Scientist: Which surface of the target does this nanobody cover? The target is a DUF2577 domain-containing protein from Faecalibacterium, possibly just one domain of it.

Target sequence: MEANSLKGLFQGLIPPGSAILQGTVTKDDPLEITAANDSKLVISGEQLIVPWHLTDYTTHADYTMGDKGELRDETYTKVDGEHQHVDSRGGDTSKVKHKHYVEKLNAYKMTLKVYNHLQKDDLVYLLSINNGKLYYVLDRVAGQVAGKDI

Starting nanobody: QVQLVETGGGLVQAGGSLRLSCVASGGNFRILIAGWFRQAPGKERDFVAGIITGVSLTYYQDSVKGRFTISRDNAKNTVYLQMNSLKPEDTAVYYCKALVQILSSPSPLELVWGRGTLVTVSS

Folding the sequences together gives this model.
Amino acid sequence: MEANSLKGLFQGLIPPGSAILQGTVTKDDPLEITAANDSKLVISGEQLIVPWHLTDYTTHADYTMGDKGELRDETYTKVDGEHQHVDSRGGDTSKVKHKHYVEKLNAYKMTLKVYNHLQKDDLVYLLSINNGKLYYVLDRVAGQVAGKDI
Amino acid sequence: QVQLVETGGGLVQAGGSLRLSCVASGGNFRILIAGWFRQAPGKERDFVAGIITGVSLTYYQDSVKGRFTISRDNAKNTVYLQMNSLKPEDTAVYYCKALVQILSSPSPLELVWGRGTLVTVSS
């Protein structure tokens, strides 16, 4: 049953005129996806349906570290320009940039923005329906993190 | 590794209703497409209903349109089949089937069947 053929999947789950294919995101704004099997097949606009979780979206969450939870060793406050602790003798300029270690973070009802939009060069699975009239992005082929603030 | 388990089958009178549940478990994965199939004694396993989870597109065999509804709860990794206006010809073992993406690197697709749950509709 589970051969290496995607056609076996369609016999039973998906209507006729549908196919699963792979694509590459070739532009991320506006979003364009080029099919892996046909470099002239460029999908965009009204033909392209993207599920919400493959966008940048806002949600809300509680974040609570347990008693044994800990931040990474490299978690620090943002360095925000030079400042100094006053040295009693002024001639030496001892201004330094520094940061403070954050030991724990608990937040209640935080607004969480998730950066997960599709980016150029992402690989995706697509579902084509109605003989190529509409394309649904099923998900990324490989797990990728959108943005770099994580 | 991913397992599907159906529940909610049983004996029901014609015209009655049942709700089947298909719970997926076993590792880190995402359901991309799910469906329900059924097999009456001596017959082939037939498609009943399917859902493309990311966009919530549903589709049905003609004989169950308007009577059956497929739905999902991604938070619980569960796919439902609400069966209304049941008829004796709906008697079968009902199976869940899913196309899952394993959330690993690489992130392969796997096709998984459930064990089935018996639905008997008496006249």
């Amino acid at each position: 049953m589970e051969a290496n053929s995607l056609k076996g999947l369609f016999q039973g789950l998906i209507p006729p005129g549908s196919a699963i294919l792979q694509g590459t995101v070739t532009k991320d704004d506006p979003l364009e996806i080029t099919a892996a099997n046909d470099s002239k097949l460029v999908i965009s606009g009204e033909q392209l349906i993207v599920p919400w979780h493959l966008t940048d979206y806002t949600t809300h969450a509680d974040y609570t570290m347990g008693d044994k939870g800990e931040l990474r060793d490299e978690t620090y406050t943002k360095v925000d320009g030079e400042h100094q602790h006053v040295d009693s003798r002024g001639g030496d300029t001892s201004k330094v940039k520094h940061k403070h270690y954050v030991e724990k973070l608990n937040a209640y009802k935080m607004t969480l923005k998730v950066y997960n939009h599709l980016q150029k060069d992402d690989l995706v699975y697509l579902l084509s329906i109605n003989n190529g009239k509409l394309y649904y992005v099923l998900d990324r082929v490989a797990g990728q993190v959108a943005g770099k603030d994580i | 590794q991913v397992q599907l388990v159906e529940t909610g089958g049983g004996l029901v009178q014609a015209g009655g209703s049942l709700r089947l549940s298909c719970v997926a478990s076993g590792g880190n994965f995402r359901i991309l497409i799910a469906g329900w199939f059924r097999q009456a004694p001596g017959k082939e396993r037939d498609f009943v209903a399917g859902i493309i989870t990311g966009v919530s597109l549903t589709y049905y065999q003609d004989s169950v349109k308007g009577r059956f509804t497929i739905s999902r709860d991604n938070a619980k990794n569960t796919v439902y089949l609400q069966m209304n206006s049941l008829k004796p010809e709906d008697t079968a073992v009902y199976y869940c089937k899913a196309l899952v993406q394993i959330l690993s690197s690489p992130s392969p697709l796997e096709l998984v069947w459930g064990r089935g749950t018996l639905v008997t509709v008496s006249s």

Colleague: It covers a largely hydrophobic patch of strands, including Tyr125, Leu127, Tyr136, Leu138 and the acidic Asp139, along with the target loop around Leu13. Numbering runs sequentially along each chain and follows no antibody scheme. The structures come from modelling and the binding effects from scoring them, so neither is measured.

Scientist: What happens when the binder's Gly35, in CDR1, is mutated to Ala?

Colleague: Predicted affinity falls. Gly35 only grazes target Leu13, and with alanine no reliable pose emerges. There may be too little room for even a methyl group.

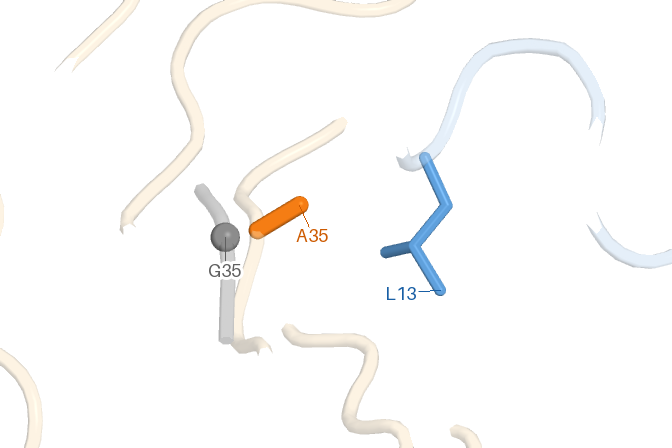
Gly35 to Ala beside target Leu13, with the old side chain gray, the new one orange and target residues blue. These views use one predicted model apiece and draw its polar contacts as dashes; the discussion ignores those that don't recur across predictions.

Scientist: How about Gly54 to Asp with Tyr59 to Gln, in CDR2?

Colleague: That variant is far inferior by the score. In the baseline, Gly54 brushes target Pro51, while Tyr59 hydrogen-bonds to the target's Leu13 backbone and lies against Leu13, Ile14 and Pro15. The variant cannot be placed confidently, and either mutation could be responsible.

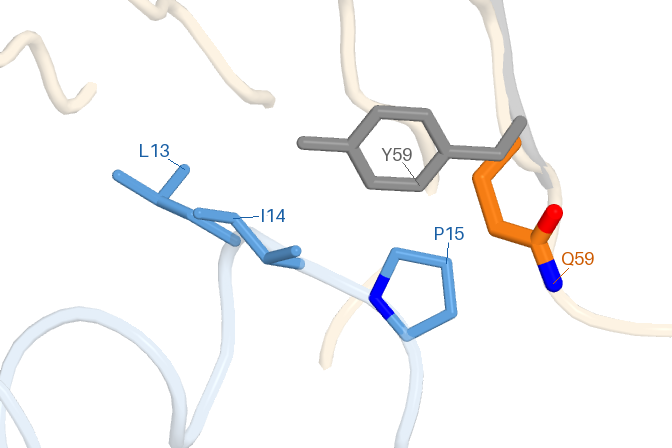
Tyr59 to Gln, overlaid on the baseline pose, with target Leu13, Ile14 and Pro15.

Scientist: And Gly54 to Met alone?

Colleague: It is expected to reduce affinity. Glycine's light contact with target Pro51 gives way to an uncertain pose, suggesting that this spot needs glycine's small size or backbone freedom.

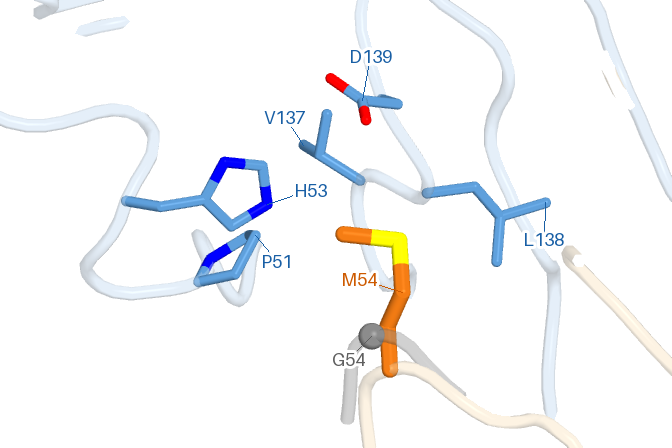
Gly54 to Met near target Pro51, His53 and Leu138.

Scientist: What does Gln101 to Met do in CDR3?

Colleague: Predicted affinity rises, and this becomes the baseline. Glutamine hydrogen-bonds to the backbone of target Arg140, whereas methionine rests against target Tyr125, Asp139 and Val141. A flexible nonpolar chain probably gains more from that packing than is lost with the bond. Binder Val55 also picks up target Pro51, though binder Arg30 loses its packing against Asp139.

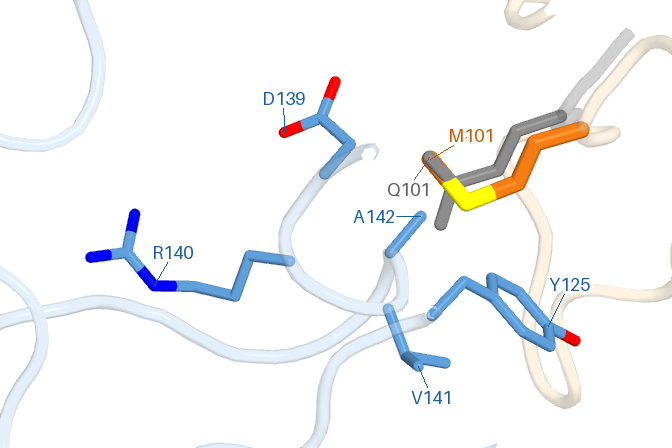
Gln101 to Met among target Tyr125, Asp139, Arg140 and Val141.

Scientist: What about Gly54 to Leu?

Colleague: The modelled interface deteriorates sharply. Glycine skims target Pro51 and His53, but leucine meets target Tyr136 in a shifted pose. Some contacts form, yet binder Arg30 loses its salt bridge to target Asp139, and binder Ile33 and Ile52 leave target Ile14 and Leu127, respectively. The added bulk seems to displace the nanobody.

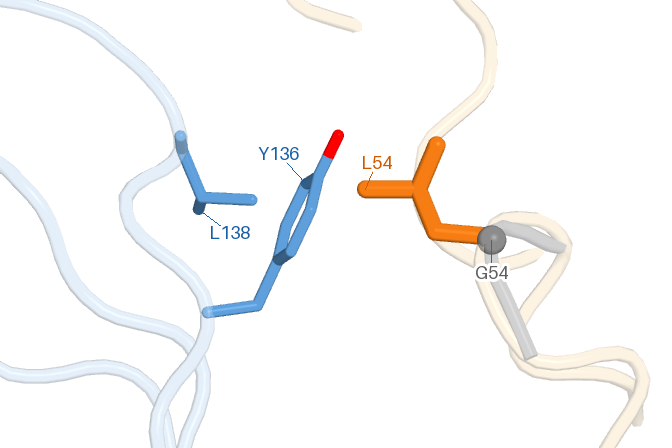
Gly54 to Leu with target Tyr136 and Leu138, the baseline binder overlaid on the variant's pose.

Scientist: How does Ile33 to Arg fare in CDR1?

Colleague: Predicted affinity falls steeply. Isoleucine sits against target Leu13 and Ile14, and arginine yields no dependable pose. Burying a charge among those hydrophobic residues is probably costly.

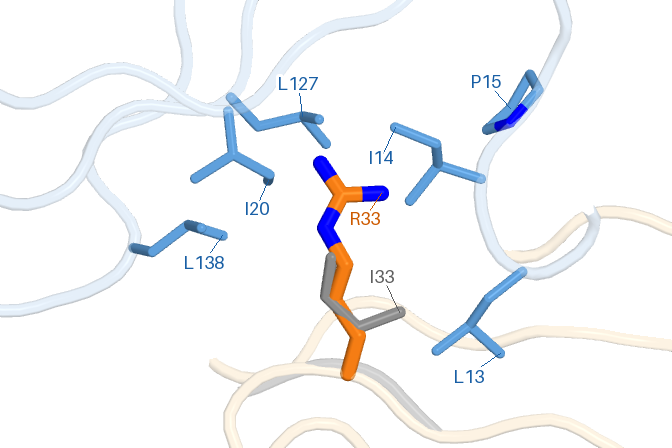
Ile33 to Arg, overlaid on the baseline pose, with target Leu13, Ile14, Leu127 and Leu138.

Scientist: Suppose Gly54 to His comes with Tyr59 to Asn?

Colleague: The pair is expected to reduce affinity greatly. Histidine makes fuller contact with target His53 than glycine does. Asparagine keeps target Pro15 but gives up tyrosine's backbone hydrogen bond and its packing with target Leu13 and Ile14. Losing the ring's reach plausibly hurts, although the histidine may contribute too.

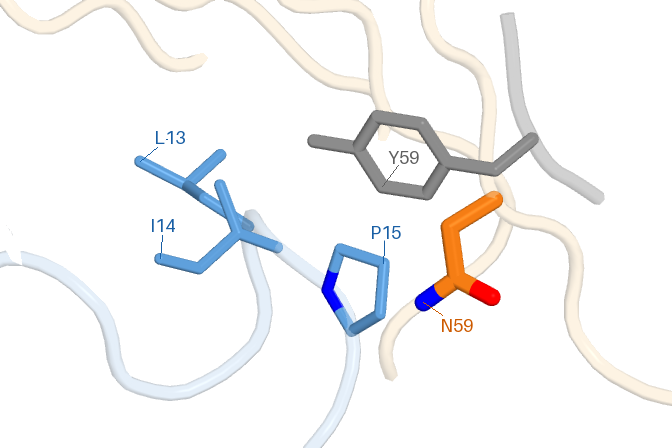
Tyr59 to Asn beside target Leu13, Ile14 and Pro15.

Scientist: What comes of Ser107 to Pro in CDR3?

Colleague: The score is essentially unchanged, so serine stays. Both residues hydrogen-bond through their backbone to target Tyr125, which may explain the tolerance. Proline adds contact with target Val141 and Ala142 without evident benefit.

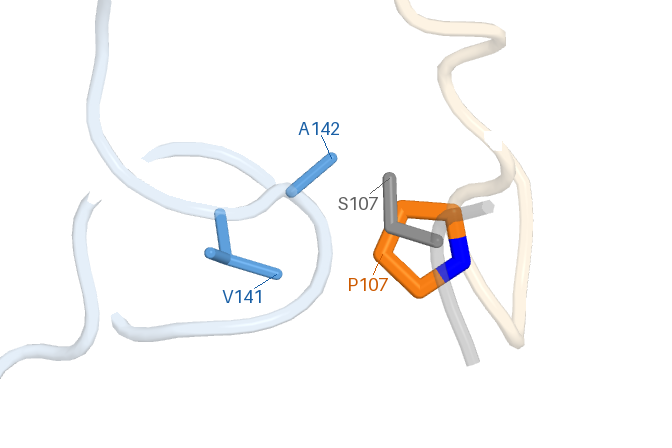
Ser107 to Pro with target Val141 and Ala142.

Scientist: And Ile52 to Tyr, in CDR2?

Colleague: By the score, it is much inferior. Isoleucine nestles against target Leu127, while tyrosine leaves the pose unresolved. A long ring with a polar tip may fit poorly where a compact aliphatic chain sits.

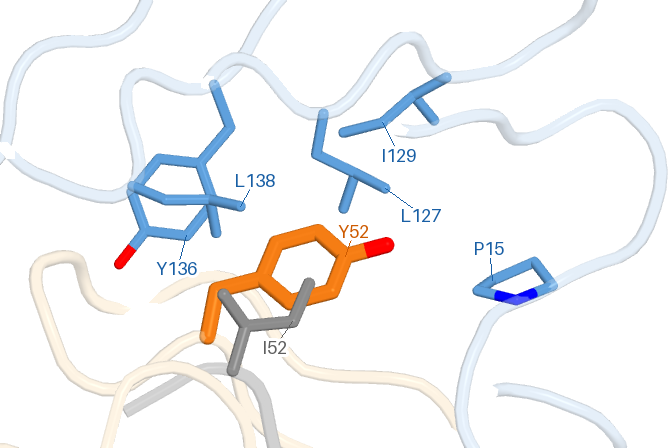
Ile52 to Tyr near target Leu127, Tyr136 and Leu138.

Scientist: What about Ser56 to Gly with Leu57 to Met, in the same loop?

Colleague: The modelled interface improves, and both mutations join the baseline. Position 56 has no stable target contact either way, and methionine lies against target Tyr136 as leucine does. Binder Ile33 gains target Leu138 and binder Ile52 gains Tyr136, while Ile33 and binder Tyr59 lose some packing on the target's Leu13 loop. A more flexible CDR2 may settle better onto the strands, but neither mutation can be credited separately.

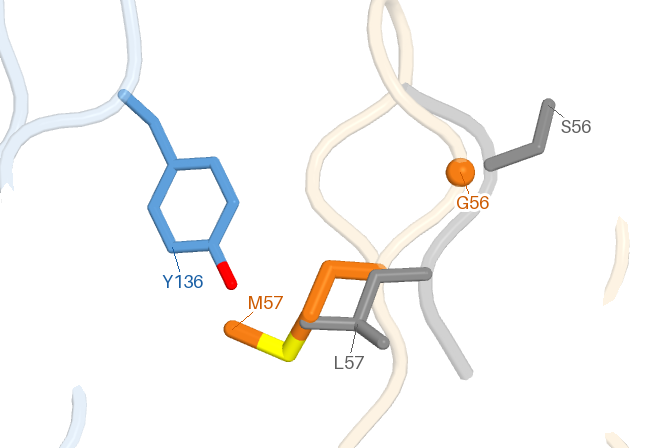
Ser56 to Gly and Leu57 to Met with target Tyr136.

Scientist: How do Met57 to Ser and Met101 to Leu do together?

Colleague: Predicted affinity drops a long way. Serine still touches target Tyr136 and adds a hydrogen bond to it. Leucine keeps target Tyr125 but loses Asp139, and binder Ser107 loses its backbone bond to Tyr125. Methionine's reach may matter at either site or both.

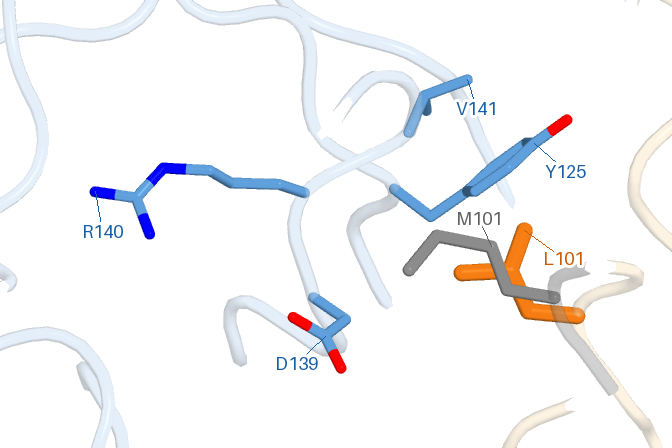
Met101 to Leu among target Tyr125, Asp139, Arg140 and Val141.

Scientist: What does Gly54 to Ser give?

Colleague: A variant that is inferior by the score. Where glycine only skirts the surface, serine contacts target Pro51 and hydrogen-bonds to the backbone of target Val137 and Leu138. However, binder Leu32 loses Leu138, and binder Ser107 loses its bond to target Tyr125. The local gains apparently do not repay the disturbance elsewhere.

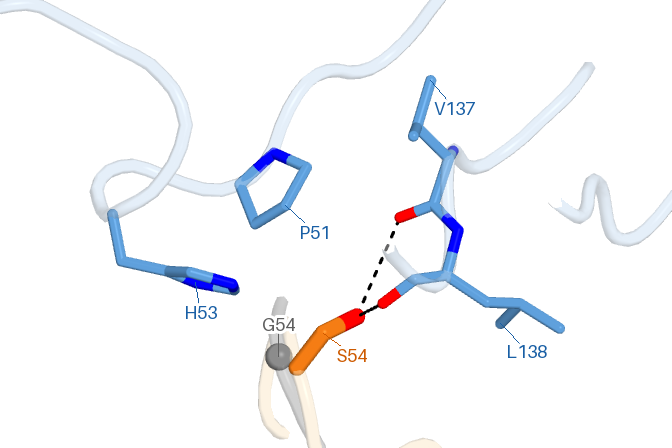
Gly54 to Ser with target Pro51, His53, Val137 and Leu138.

Scientist: And Leu32 to Arg in CDR1, with Ala98 to Phe in CDR3?

Colleague: The modelled interface deteriorates severely. Arginine keeps leucine's contact with target Leu138, bonds to its backbone and forms a salt bridge with target Asp139. Phenylalanine, like alanine, hardly reaches target Leu13. But the pose moves, parting binder Val55 from target Pro51 and binder Met57 from target Tyr136, and breaking binder Ser107's bond to target Tyr125. Either larger residue might force that move.

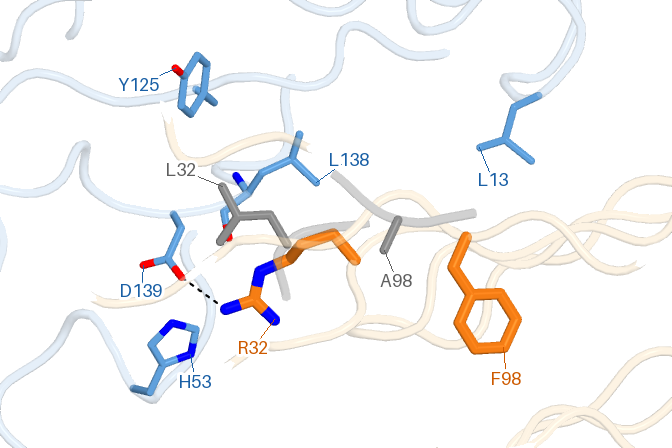
Leu32 to Arg and Ala98 to Phe with target Leu13, Leu138 and Asp139.

Scientist: What happens with Ile52 to Gln plus Tyr59 to Ser?

Colleague: A large loss of affinity is predicted. In the baseline, Ile52 meets target Leu127 and Tyr136, while Tyr59 holds the target's Leu13 backbone and Pro15. The variant has no trustworthy pose, perhaps because the pair removes so much nonpolar surface.

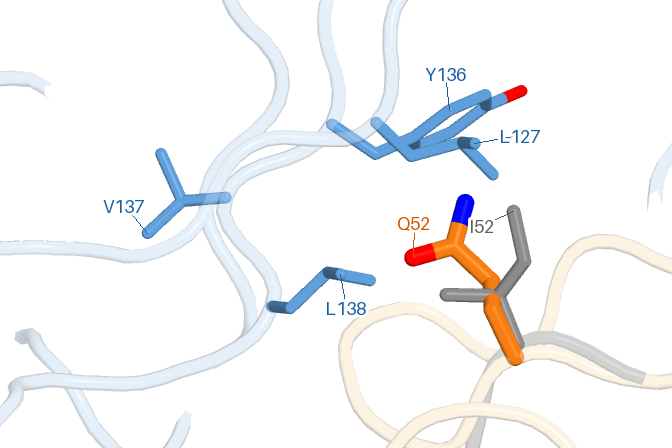
Ile52 to Gln, overlaid on the baseline pose, with target Leu127, Tyr136 and Leu138.

Scientist: How about Ile102 to Leu with Pro106 to Ser, in CDR3?

Colleague: Predicted affinity holds about level, and the baseline stays. Neither residue at 102 engages the target steadily, and both at 106 only brush the area around target Gln144. Such peripheral positions probably contribute little.

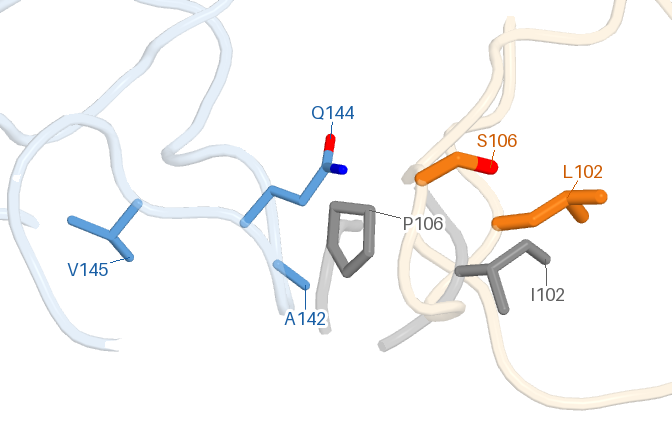
Ile102 to Leu and Pro106 to Ser with target Ala142, Gln144 and Val145.

Scientist: What is the effect of Arg30 to Ser in CDR1?

Colleague: It is expected to reduce affinity. Arginine forms a salt bridge with target Asp139, which the short, neutral serine scarcely reaches, so the charge pairing seems useful. Binder Ser107's bond to target Tyr125 also disappears.

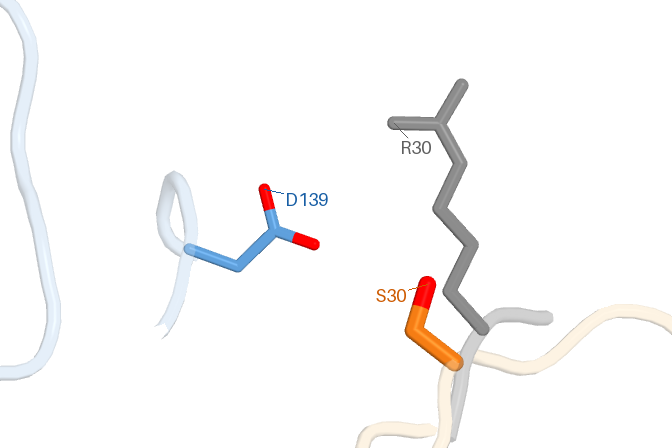
Arg30 to Ser beside target Asp139.

Scientist: And Met57 to Val with Pro106 to Ser?

Colleague: The variant scores about the same and is not kept. Valine preserves methionine's contact with target Tyr136, suggesting that another nonpolar chain can serve here. Position 106 trades faint contacts with target Ala142, Gln144 and Val145 for a faint one with Tyr125.

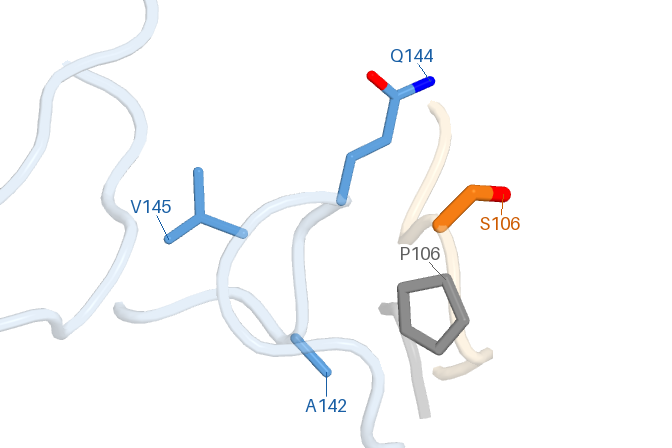
Pro106 to Ser near target Ala142, Gln144 and Val145.

Scientist: What about Leu32 to Met?

Colleague: Predicted affinity falls. Methionine retains leucine's contact with target Leu138 and adds Tyr125, while binder Tyr59 regains packing with target Leu13 and Ile14. These contacts do not explain the decline.

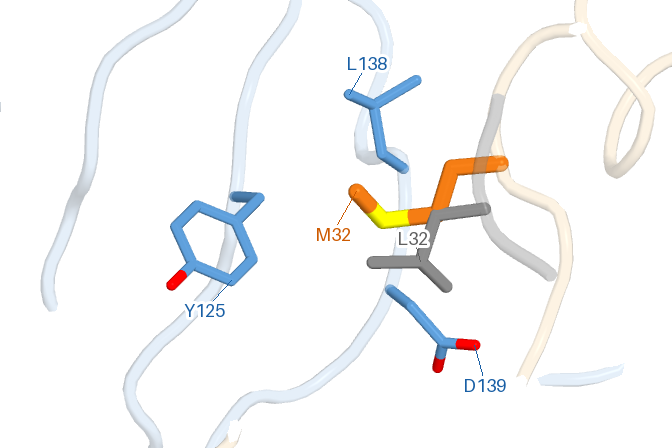
Leu32 to Met with target Tyr125, Leu138 and Asp139.

Scientist: Which design comes out best overall?

Colleague: The one carrying Ser56 to Gly, Leu57 to Met and Gln101 to Met. It is far superior to the start by the score, and its interface is predicted with confidence.

Final nanobody: QVQLVETGGGLVQAGGSLRLSCVASGGNFRILIAGWFRQAPGKERDFVAGIITGVGMTYYQDSVKGRFTISRDNAKNTVYLQMNSLKPEDTAVYYCKALVMILSSPSPLELVWGRGTLVTVSS

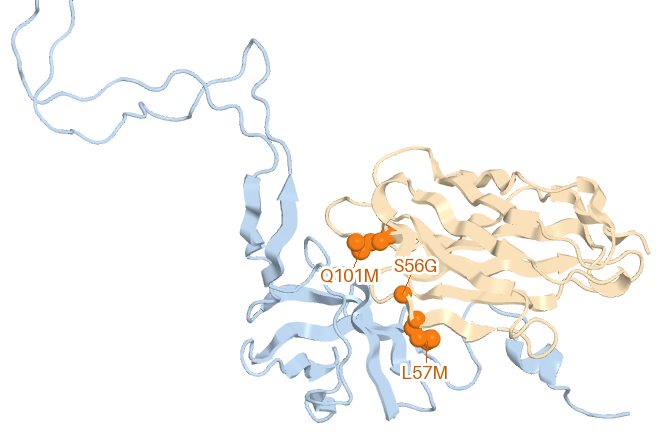
The whole final complex, with the target pale blue, the binder pale orange and side chains that differ from the start as orange spheres.

Scientist: So what does this target want from a binder?

Colleague: The predictions favor nonpolar side chains of the right shape over its strands: binder Leu32 on target Leu138, Ile33 on target Leu13, Leu127 and Leu138, and Ile52 on target Leu127 and Tyr136. They also favor methionine at binder position 101, against target Tyr125 and Asp139, and a nonpolar residue such as methionine or valine at 57, beside Gly56, against target Tyr136.

Polar anchors accompany that packing. Binder Arg30 pairs with target Asp139, binder Tyr59 bonds to the target's Leu13 backbone, and the backbone of binder residue 107 bonds to target Tyr125. Binder positions 102, 106 and 107 tolerate the substitutions tried.

The predictions also favor keeping glycine at binder positions 35 and 54. They argue against a charge at 33, a bulky ring at 52, and combinations that replace Tyr59 with a smaller polar residue. An added hydrogen bond or salt bridge is not favored when it comes at the cost of established contacts elsewhere.